Side-chain changes in an antibody against an actinomycete carrier domain

The antibody Fv studied here covers a largely helical surface of a carrier domain-containing protein from Actinomycetes. The patch combines phenylalanines and smaller hydrophobic side chains with acidic residues and accessible backbone groups.

Target sequence: MTEIDQGGLSRAEVEKRVAAIWSDVLHMPQDRPDATFFELQGQSISAVRIITRIEDELGVVVDVGLIFEDPDLATFTAAVVAAAGQDAQAAKPA

Starting antibody: VH: QVQLVQSGAEVKKPGSSVKVSCKASGGSFSKARIHWVRQAPGQGLEWMGIISPKYGMAYYNQRFKGRVTITADESTSTAYMELSSLRSEDTAVYYCARSDPKSKSGTALPVWGQGTLVTVSS VL: DIVMTQTPLSLSVTPGQPASISCRSSQSLLFGDGKNKLHWYLQKPGQSPQLLIYEASNRASGVPDRFSGSGSGTDFTLKISRVEAEDVGVYYCMQALKLPYTFGQGTKLEIK

Structure prediction before any mutation:
């Protein structure tokens, strides 16, 4: 598995920050770590807030289509990590 | 067992609007994702948008520049697609299709409506 | 938008012979869970599209085992081991990794 490099952030740090954003925006209870976006009563504004914060804080662009799959945190985090690898390959400036 | 039945063919004048219905049966409408896909005569498939009926959350292909609106009515298990400011280039068969994100097929579209021909002519 | 490119755009096959259709995406379709968000559809003449293969390699319910899908990332292949008359139509790949979902141009399969 290829390690990602997001401005000096390790994969573990990316995963930790994604979890913090997700839990904060969705008000995730400590006893439901596998609850999905819609089970946590996420809405369009919640999705925008999560995606925007991930882009602002981690520099990773996350597609809104992922939300329509009703992900849990683990699934969402895996998608963010994958997107981080694609952004590093595609967005190399001249 | 899951079926999508669409409203009948329509003939429209340029500049008008059309609203196509898509009635679902044989499954949980609230958990579905309803997609709209069109096909101009002799051409390929073009994805138009998606709605989550339970929460009314929708996303539209920006190629339609805000001319498309997708809605859903849980009480009738019916999704709607409205296309405004019609042009002759909008002449196409319009399909609704269903995905179930928690199913094995995930984001794939195993169920399609029969299609609705919309003809835009002067 | 992710661009999907199919080759060939047209294919004429003697019954009983194999057929192969290629689909290439402008970006990797591999999702964070290890699954490729690439699906194949067949549109028979006068009909709605029907799902053949989901997530690159899984046959949909009721699809004969002469259909198979393979590939990962950006390069995907649909194979028909022995073409039958009922296989005539247009084959589309579709990516479902990013909105808007996009289709390949279609590959028209004919019997010669």
């Amino acid at each position: 598995m290829t390690e990602i490099d997001q401005g000096g952030l390790s994969r573990a740090e990316v995963e930790k920050r994604v979890a913090a954003i997700w839990s904060d925006v969705l008000h995730m209870p400590q006893d439901r770590p596998d609850a999905t976006f819609f089970e946590l009563q996420g809405q369009s504004i919640s999705a925008v807030r999560i995606i925007t914060r991930i882009e602002d804080e981690l520099g990773v662009v996350v597609d809104v289509g992922l939300i329509f799959e009703d992900p849990d945190l683990a699934t969402f985090t895996a998608a963010v990590v994958a997107a981080a690898g694609q952004d590093a390959q595609a967005a190399k400036p001249a | 067992q899951v079926q999508l039945v669409q409203s009948g063919a329509e003939v429209k004048k340029p500049g008008s609007s059309v609203k196509v219905s898509c009635k679902a049966s044989g499954g949980s409408f609230s958990k579905a994702r309803i997609h709209w896909v069109r096909q101009a005569p002799g051409q390929g498939l073009e994805w138009m948008g998606i709605i989550s009926p339970k929460y009314g959350m929708a996303y539209y292909n920006q190629r339609f520049k805000g001319r498309v609106t997708i809605t859903a009515d849980e009480s009738t298990s019916t999704a709607y697609m409205e296309l405004s400011s019609l042009r002759s280039e909008d002449t196409a068969v319009y399909y609704c299709a269903r995905s179930d994100p928690k199913s094995k097929s995930g984001t794939a579209l195993p169920v399609w409506g029969q299609g609705t021909l919309v003809t835009v002519s002067s | 938008d992710i661009v999907m490119t199919q080759t060939p755009l047209s294919l004429s096959v003697t019954p009983g012979q194999p057929a192969s259709i290629s689909c290439r995406s402008s970006q990797s379709l591999l999702f964070g869970d290890g699954k490729n968000k690439l699906h194949w559809y067949l549109q028979k003449p006068g009909q709605s599209p029907q799902l053949l293969i989901y997530e690159a390699s899984n046959r949909a319910s009721g699809v004969p085992d002469r259909f198979s899908g393979s590939g990962s990332g950006t390069d995907f292949t649909l194979k028909i081991s022995r073409v039958e008359a009922e296989d005539v139509g247009v084959y589309y790949c579709m990516q479902a990794l990013k909105l808007p979902y996009t289709f390949g141009q279609g590959t028209k399969l004919e019997i010669k």

Residues are numbered sequentially along each chain. At the start, the heavy chain covers target Phe38, Phe68 and Asp70, the light chain reaches from target Asp63 to Ala79, and both meet target Glu69. All structures, and all verdicts on whether a change strengthens binding, weakens it or leaves it alone, come from computation rather than measurement. Each trial is compared with the parent, the best design up to that point.

Trial 1. Changing heavy-chain Pro101 to Asn in CDR-H3 is predicted to diminish binding. The proline rests against target Glu69, but the variant cannot be placed reliably, so its contacts are unknown. Proline restricts the backbone and may hold this loop in a useful shape. The parent is kept.

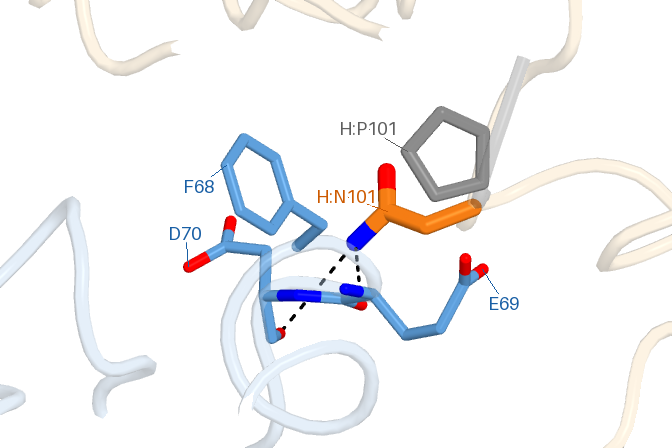
Heavy-chain Pro101 to Asn, with the old side chain in gray, the new one in orange, and target Phe68, Glu69 and Asp70 in blue. The close-ups each come from a single predicted structure, whose polar contacts are dashed; some don't hold up in repeat predictions, and the text doesn't count them.

Trial 2. Light-chain Phe31 to Tyr in CDR-L1, together with light-chain Leu99 to Val in CDR-L3, leaves predicted binding about the same. Tyrosine lies against target Leu66 and Ala79, as phenylalanine does. The shorter valine keeps the backbone hydrogen bond to target Asp63 and the contact with Gly65, but no longer reaches Val64 or Phe68. Elsewhere, heavy-chain Met57 gains contact with target Ser44. Neither change is carried forward.

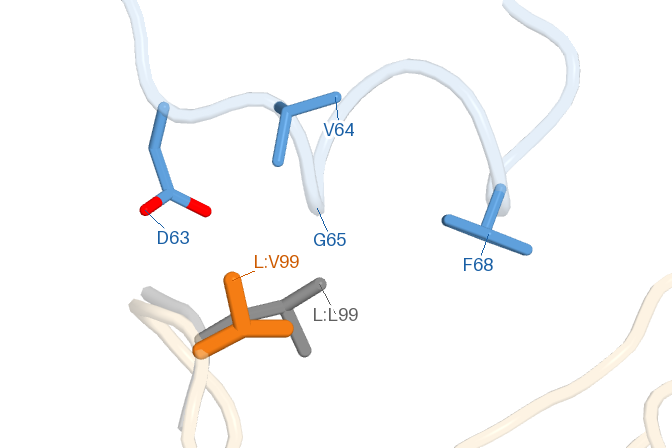
Light-chain Leu99 to Val beside target Asp63, Val64, Gly65 and Phe68.

Trial 3. In CDR-H2, heavy-chain Tyr55 to Val and Met57 to Leu are together predicted to preserve binding. Valine gives up tyrosine's hydrogen bond to the target Phe38 backbone, but touches Phe37, Phe38 and Gln43 and bonds backbone to backbone with Ser44. Leucine keeps target Ile67 and Phe68 while trading Phe38 for Ser44, and heavy-chain Lys54 now meets target Phe38. Gains and losses seem to cancel, and the parent stays.

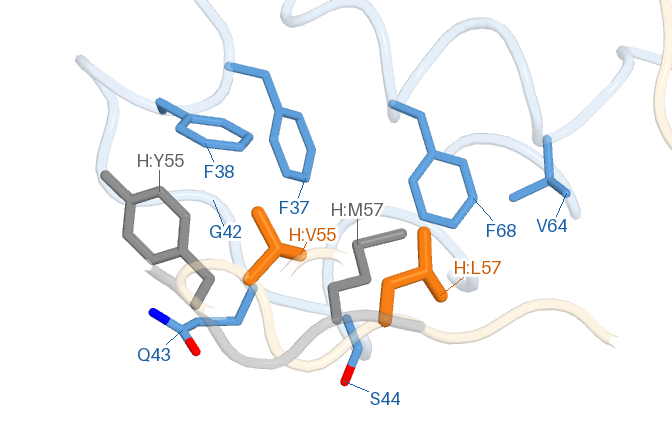
Heavy-chain Tyr55 to Val and Met57 to Leu, with target residues including Phe38, Gln43, Ser44 and Phe68.

Trial 4. Pairing light-chain Gly32 to Asn in CDR-L1 with light-chain Leu99 to Arg is predicted to diminish binding sharply. In the parent, the glycine only grazes target Ala82, while the leucine sits against Val64, Gly65 and Phe68. A long, charged arginine may suit that nonpolar spot poorly, but the variant has no trustworthy model and the two effects cannot be separated. Both changes are dropped.

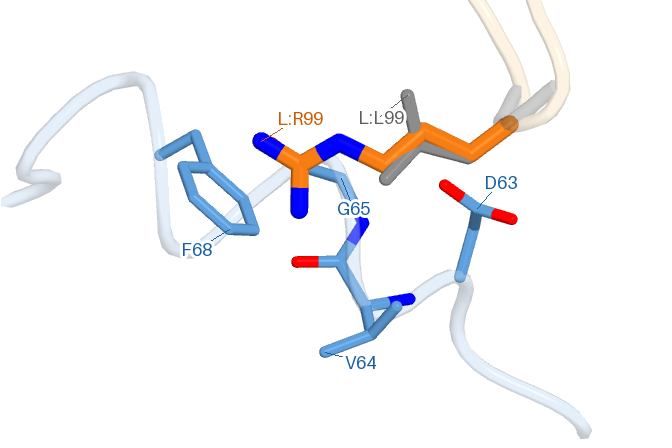
Light-chain Leu99 to Arg, overlaid on the parent's pose, near target Asp63, Val64, Gly65 and Phe68.

Trial 5. With heavy-chain Arg33 to Lys in CDR-H1, predicted binding diminishes. Arginine leans on target Phe68 and hydrogen-bonds to its backbone. Lysine keeps the charge but lacks the flat guanidinium group, so shape and bonding geometry probably matter, although the variant's placement is too uncertain to confirm this. Arginine remains.

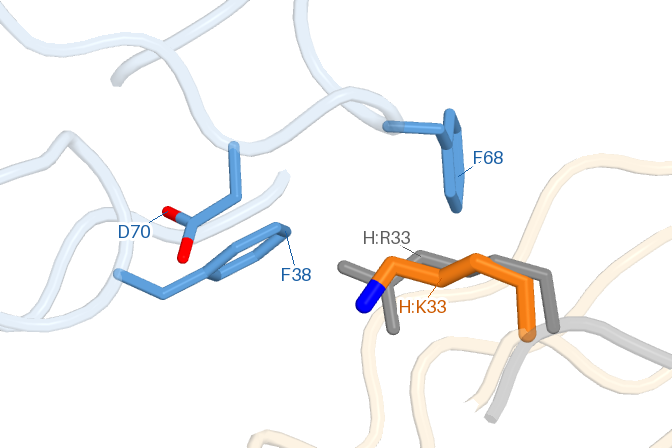
Heavy-chain Arg33 to Lys near target Phe38, Phe68 and Asp70.

Trial 6. Changing heavy-chain Tyr55 to Asn is predicted to boost binding. Asparagine still touches target Phe38, but its hydrogen bond goes to the backbone of Gly42, in a target loop, instead of that of Phe38. Heavy-chain Arg33 and Ser52 also gain contact with target Phe38, and heavy-chain Met57 with target Ser44. The compact amide may let its neighbors settle closer. This variant becomes the parent.

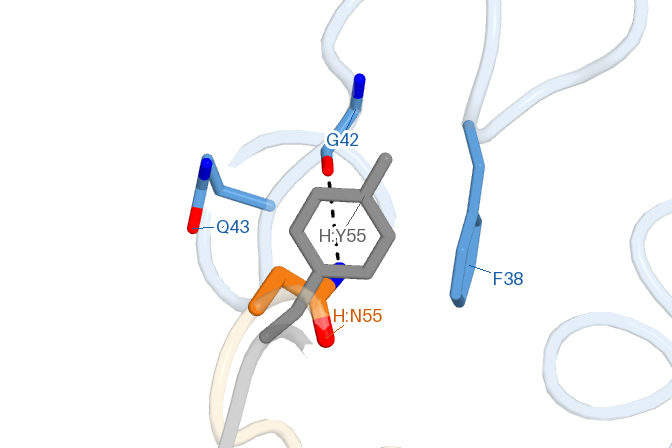
Heavy-chain Tyr55 to Asn beside target Phe38, Gly42 and Gln43.

Trial 7. Heavy-chain Ser52 to Ala in CDR-H2, combined with light-chain Tyr101 to Arg in CDR-L3, brings a predicted boost in binding. Alanine touches target Phe38 and Phe68 as serine does, without placing a hydroxyl by their rings. The tyrosine has no consistent target contact, whereas arginine forms a salt bridge with target Glu69. Heavy-chain Met57 also picks up contact with target Phe38. Either change or both could be responsible, and both pass into the new parent.

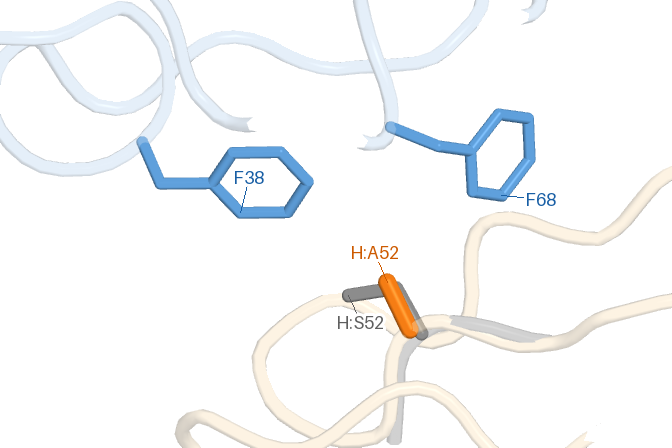
Heavy-chain Ser52 to Ala with target Phe38 and Phe68.

Trial 8. Light-chain Phe31 to Trp makes little difference to predicted binding. The larger ring covers the same target residues, Leu66 and Ala79, while heavy-chain Arg33 loses touch with target Phe38. Extra aromatic surface appears to add nothing here, so the parent keeps phenylalanine.

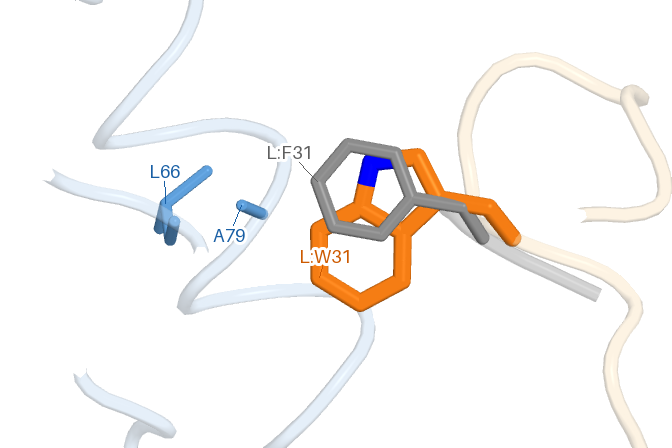
Light-chain Phe31 to Trp beside target Leu66 and Ala79.

Trial 9. Heavy-chain Asn55 to Trp is predicted to diminish binding greatly. Tryptophan touches target Phe37, Phe38 and Gln43 but forfeits the hydrogen bond to Gly42. Heavy-chain Arg33, Ala52 and Met57 all lose contact with target Phe38, suggesting that the bulky ring makes its own contacts at their expense. Asparagine stays.

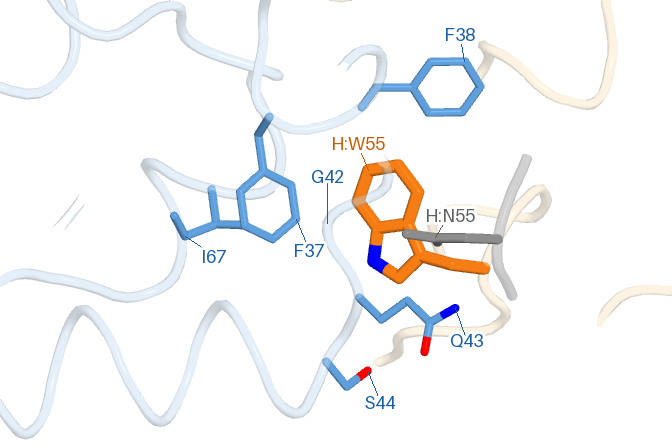
Heavy-chain Asn55 to Trp among target Phe37, Phe38, Gly42, Gln43, Ser44 and Ile67.

Trial 10. With light-chain Gly32 to Ser, predicted binding gets a boost. Glycine only brushes target Ala78 and Ala82, whereas serine rests against Ala78. A small side chain plausibly fills a gap beside this target helix, and it may also steady CDR-L1. The change joins the parent.

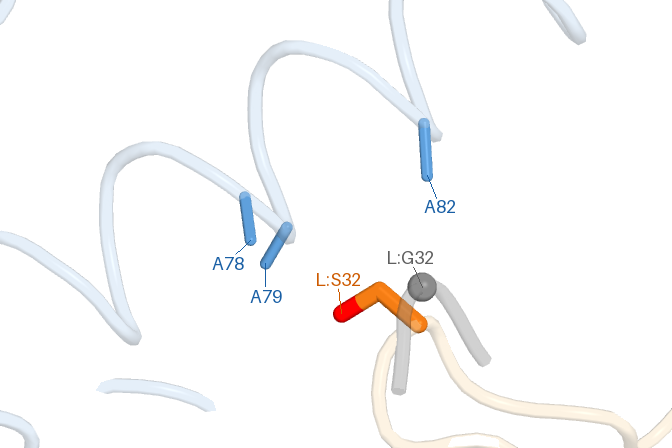
Light-chain Gly32 to Ser near target Ala78, Ala79 and Ala82.

Trial 11. Changing light-chain Leu99 to Tyr is predicted to diminish binding severely. The backbone hydrogen bond to target Asp63 survives, as do contacts with Gly65 and Phe68, but Val64 is lost and light-chain Lys98 parts from target Asp63. Valine also loses target Val64 in trial 2 without an evident penalty, so the bulk of tyrosine is the likelier cause. Leucine is retained.

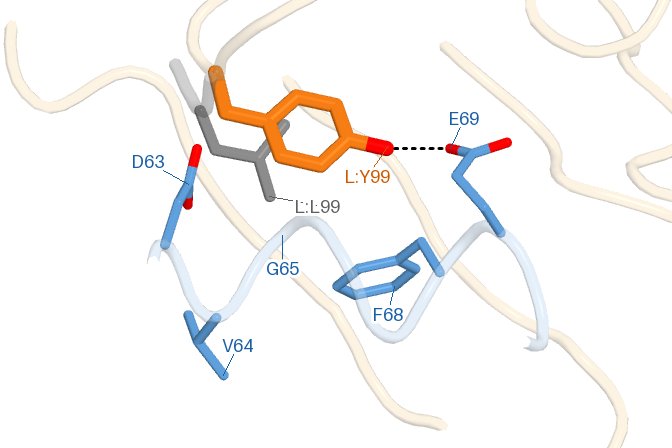
Light-chain Leu99 to Tyr with target Asp63, Val64, Gly65, Phe68 and Glu69.

Trial 12. Together, heavy-chain Asn55 to Ser and light-chain Phe31 to Ile are predicted to diminish binding. Serine touches target Phe38 but misses the bond to Gly42, and isoleucine has no lasting hold on Leu66 or Ala79. Heavy-chain Lys54 leaves target Phe38, and light-chain Ser32 leaves target Ala78. Light-chain Lys37 replaces light-chain Arg101 in the salt bridge to target Glu69, while heavy-chain Met57 gains target Ala47. Either change could account for the decline, and neither is kept.

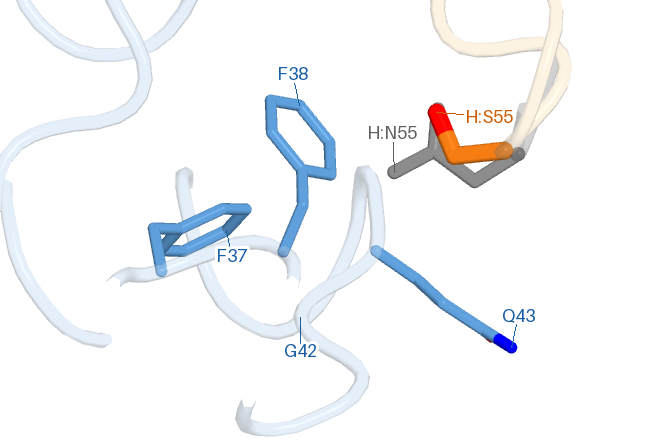
Heavy-chain Asn55 to Ser near target Phe37, Phe38, Gly42 and Gln43.

Trial 13. In CDR-H3, heavy-chain Lys102 to Glu plus Thr107 to Tyr greatly diminishes predicted binding. Lysine lies against target Asp70 and hydrogen-bonds to its backbone; glutamate makes no stable contact, perhaps because this acidic stretch repels it. Threonine touches target Glu69, while tyrosine touches both Phe68 and Glu69 and bonds to their backbones. The charge reversal is a plausible cause, but neither change is tested alone. The parent stands.

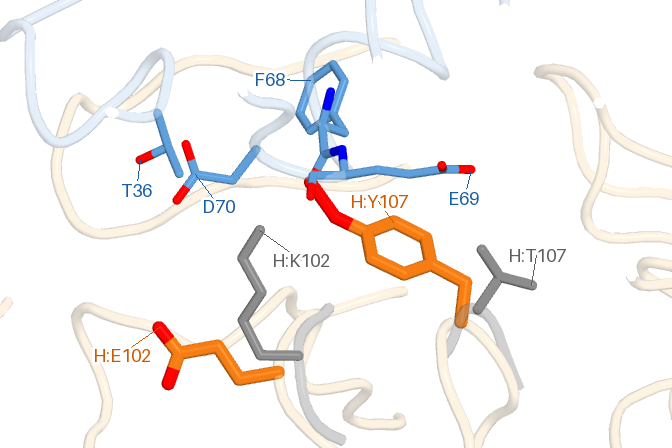
Heavy-chain Lys102 to Glu and Thr107 to Tyr with target Thr36, Phe68, Glu69 and Asp70.

Trial 14. Light-chain Lys98 to Ala in CDR-L3 is predicted to leave binding roughly unchanged. Lysine rests on target Asp63 without a salt bridge, and alanine scarcely reaches it, so that contact seems dispensable. Light-chain Ser32 also loses target Ala78, a hint that this contact may not fully explain trial 10. The change is not adopted.

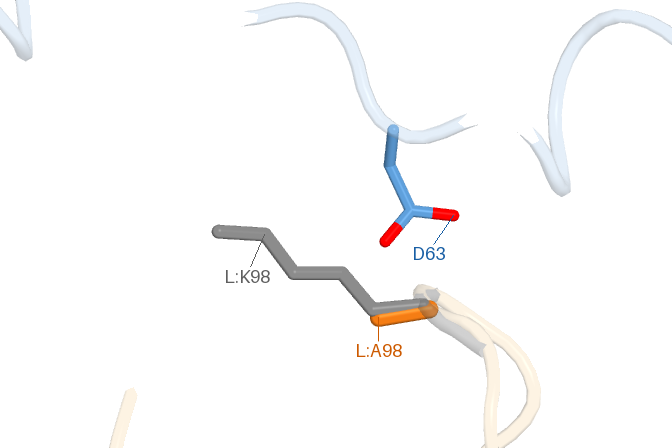
Light-chain Lys98 to Ala beside target Asp63.

Trial 15. After heavy-chain Gly106 to Asp in CDR-H3, predicted binding holds about level. Both residues merely skim target Glu69, so the added negative charge may be too peripheral to matter. The parent keeps glycine.

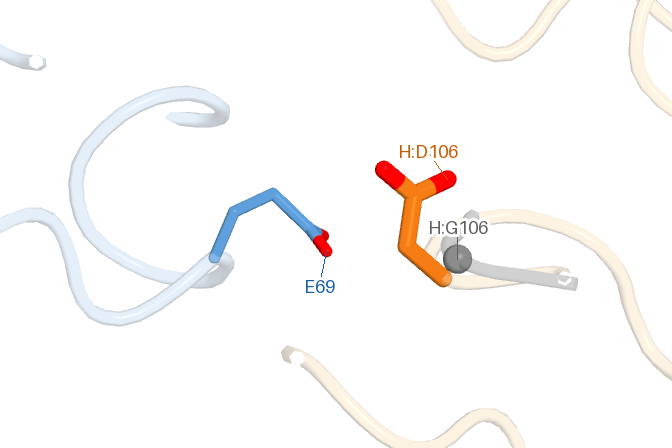
Heavy-chain Gly106 to Asp near target Glu69.

The best design overall is the parent formed in trial 10, which is predicted to bind far better than the start and has a confidently modelled interface. It carries heavy-chain Ser52 to Ala and Tyr55 to Asn, with light-chain Gly32 to Ser and Tyr101 to Arg.

Final antibody: VH: QVQLVQSGAEVKKPGSSVKVSCKASGGSFSKARIHWVRQAPGQGLEWMGIIAPKNGMAYYNQRFKGRVTITADESTSTAYMELSSLRSEDTAVYYCARSDPKSKSGTALPVWGQGTLVTVSS VL: DIVMTQTPLSLSVTPGQPASISCRSSQSLLFSDGKNKLHWYLQKPGQSPQLLIYEASNRASGVPDRFSGSGSGTDFTLKISRVEAEDVGVYYCMQALKLPRTFGQGTKLEIK

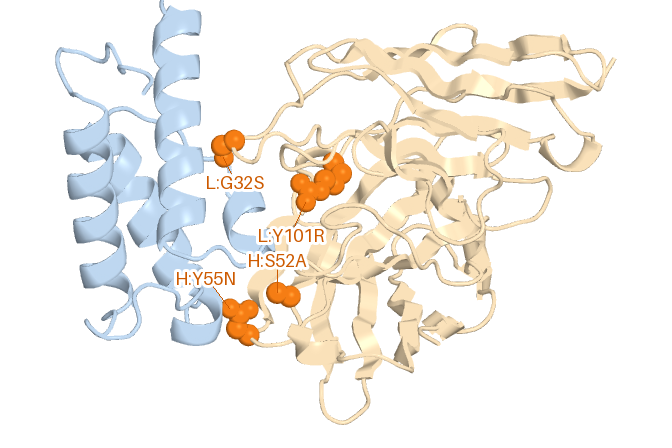
The final complex, with the target in pale blue, the antibody in pale orange and side chains that differ from the start as orange spheres.

For this target, the predictions favor a close, largely nonpolar fit around its Phe38 and Phe68, supplied by heavy-chain Ile50, Ala52, Met57 and Tyr59 and light-chain Leu99. Beside these, they favor side chains that hydrogen-bond to the target backbone: arginine at heavy-chain 33 and a compact asparagine at heavy-chain 55. At target Glu69 and Asp70, they favor heavy-chain Pro101 and positive residues at light-chain 101 and heavy-chain 102, though the evidence on charge comes from paired changes. Near target Leu66, Ala78 and Ala79, they favor an aromatic ring at light-chain 31 and serine at light-chain 32.

The predictions argue most clearly against tryptophan at heavy-chain 55 and tyrosine at light-chain 99, where a moderate aliphatic side chain fits better. Lysine at heavy-chain 33 and asparagine at heavy-chain 101 are also disfavored. Arginine at light-chain 99 and glutamate at heavy-chain 102 deserve caution, since each belongs to a pair predicted to diminish binding greatly.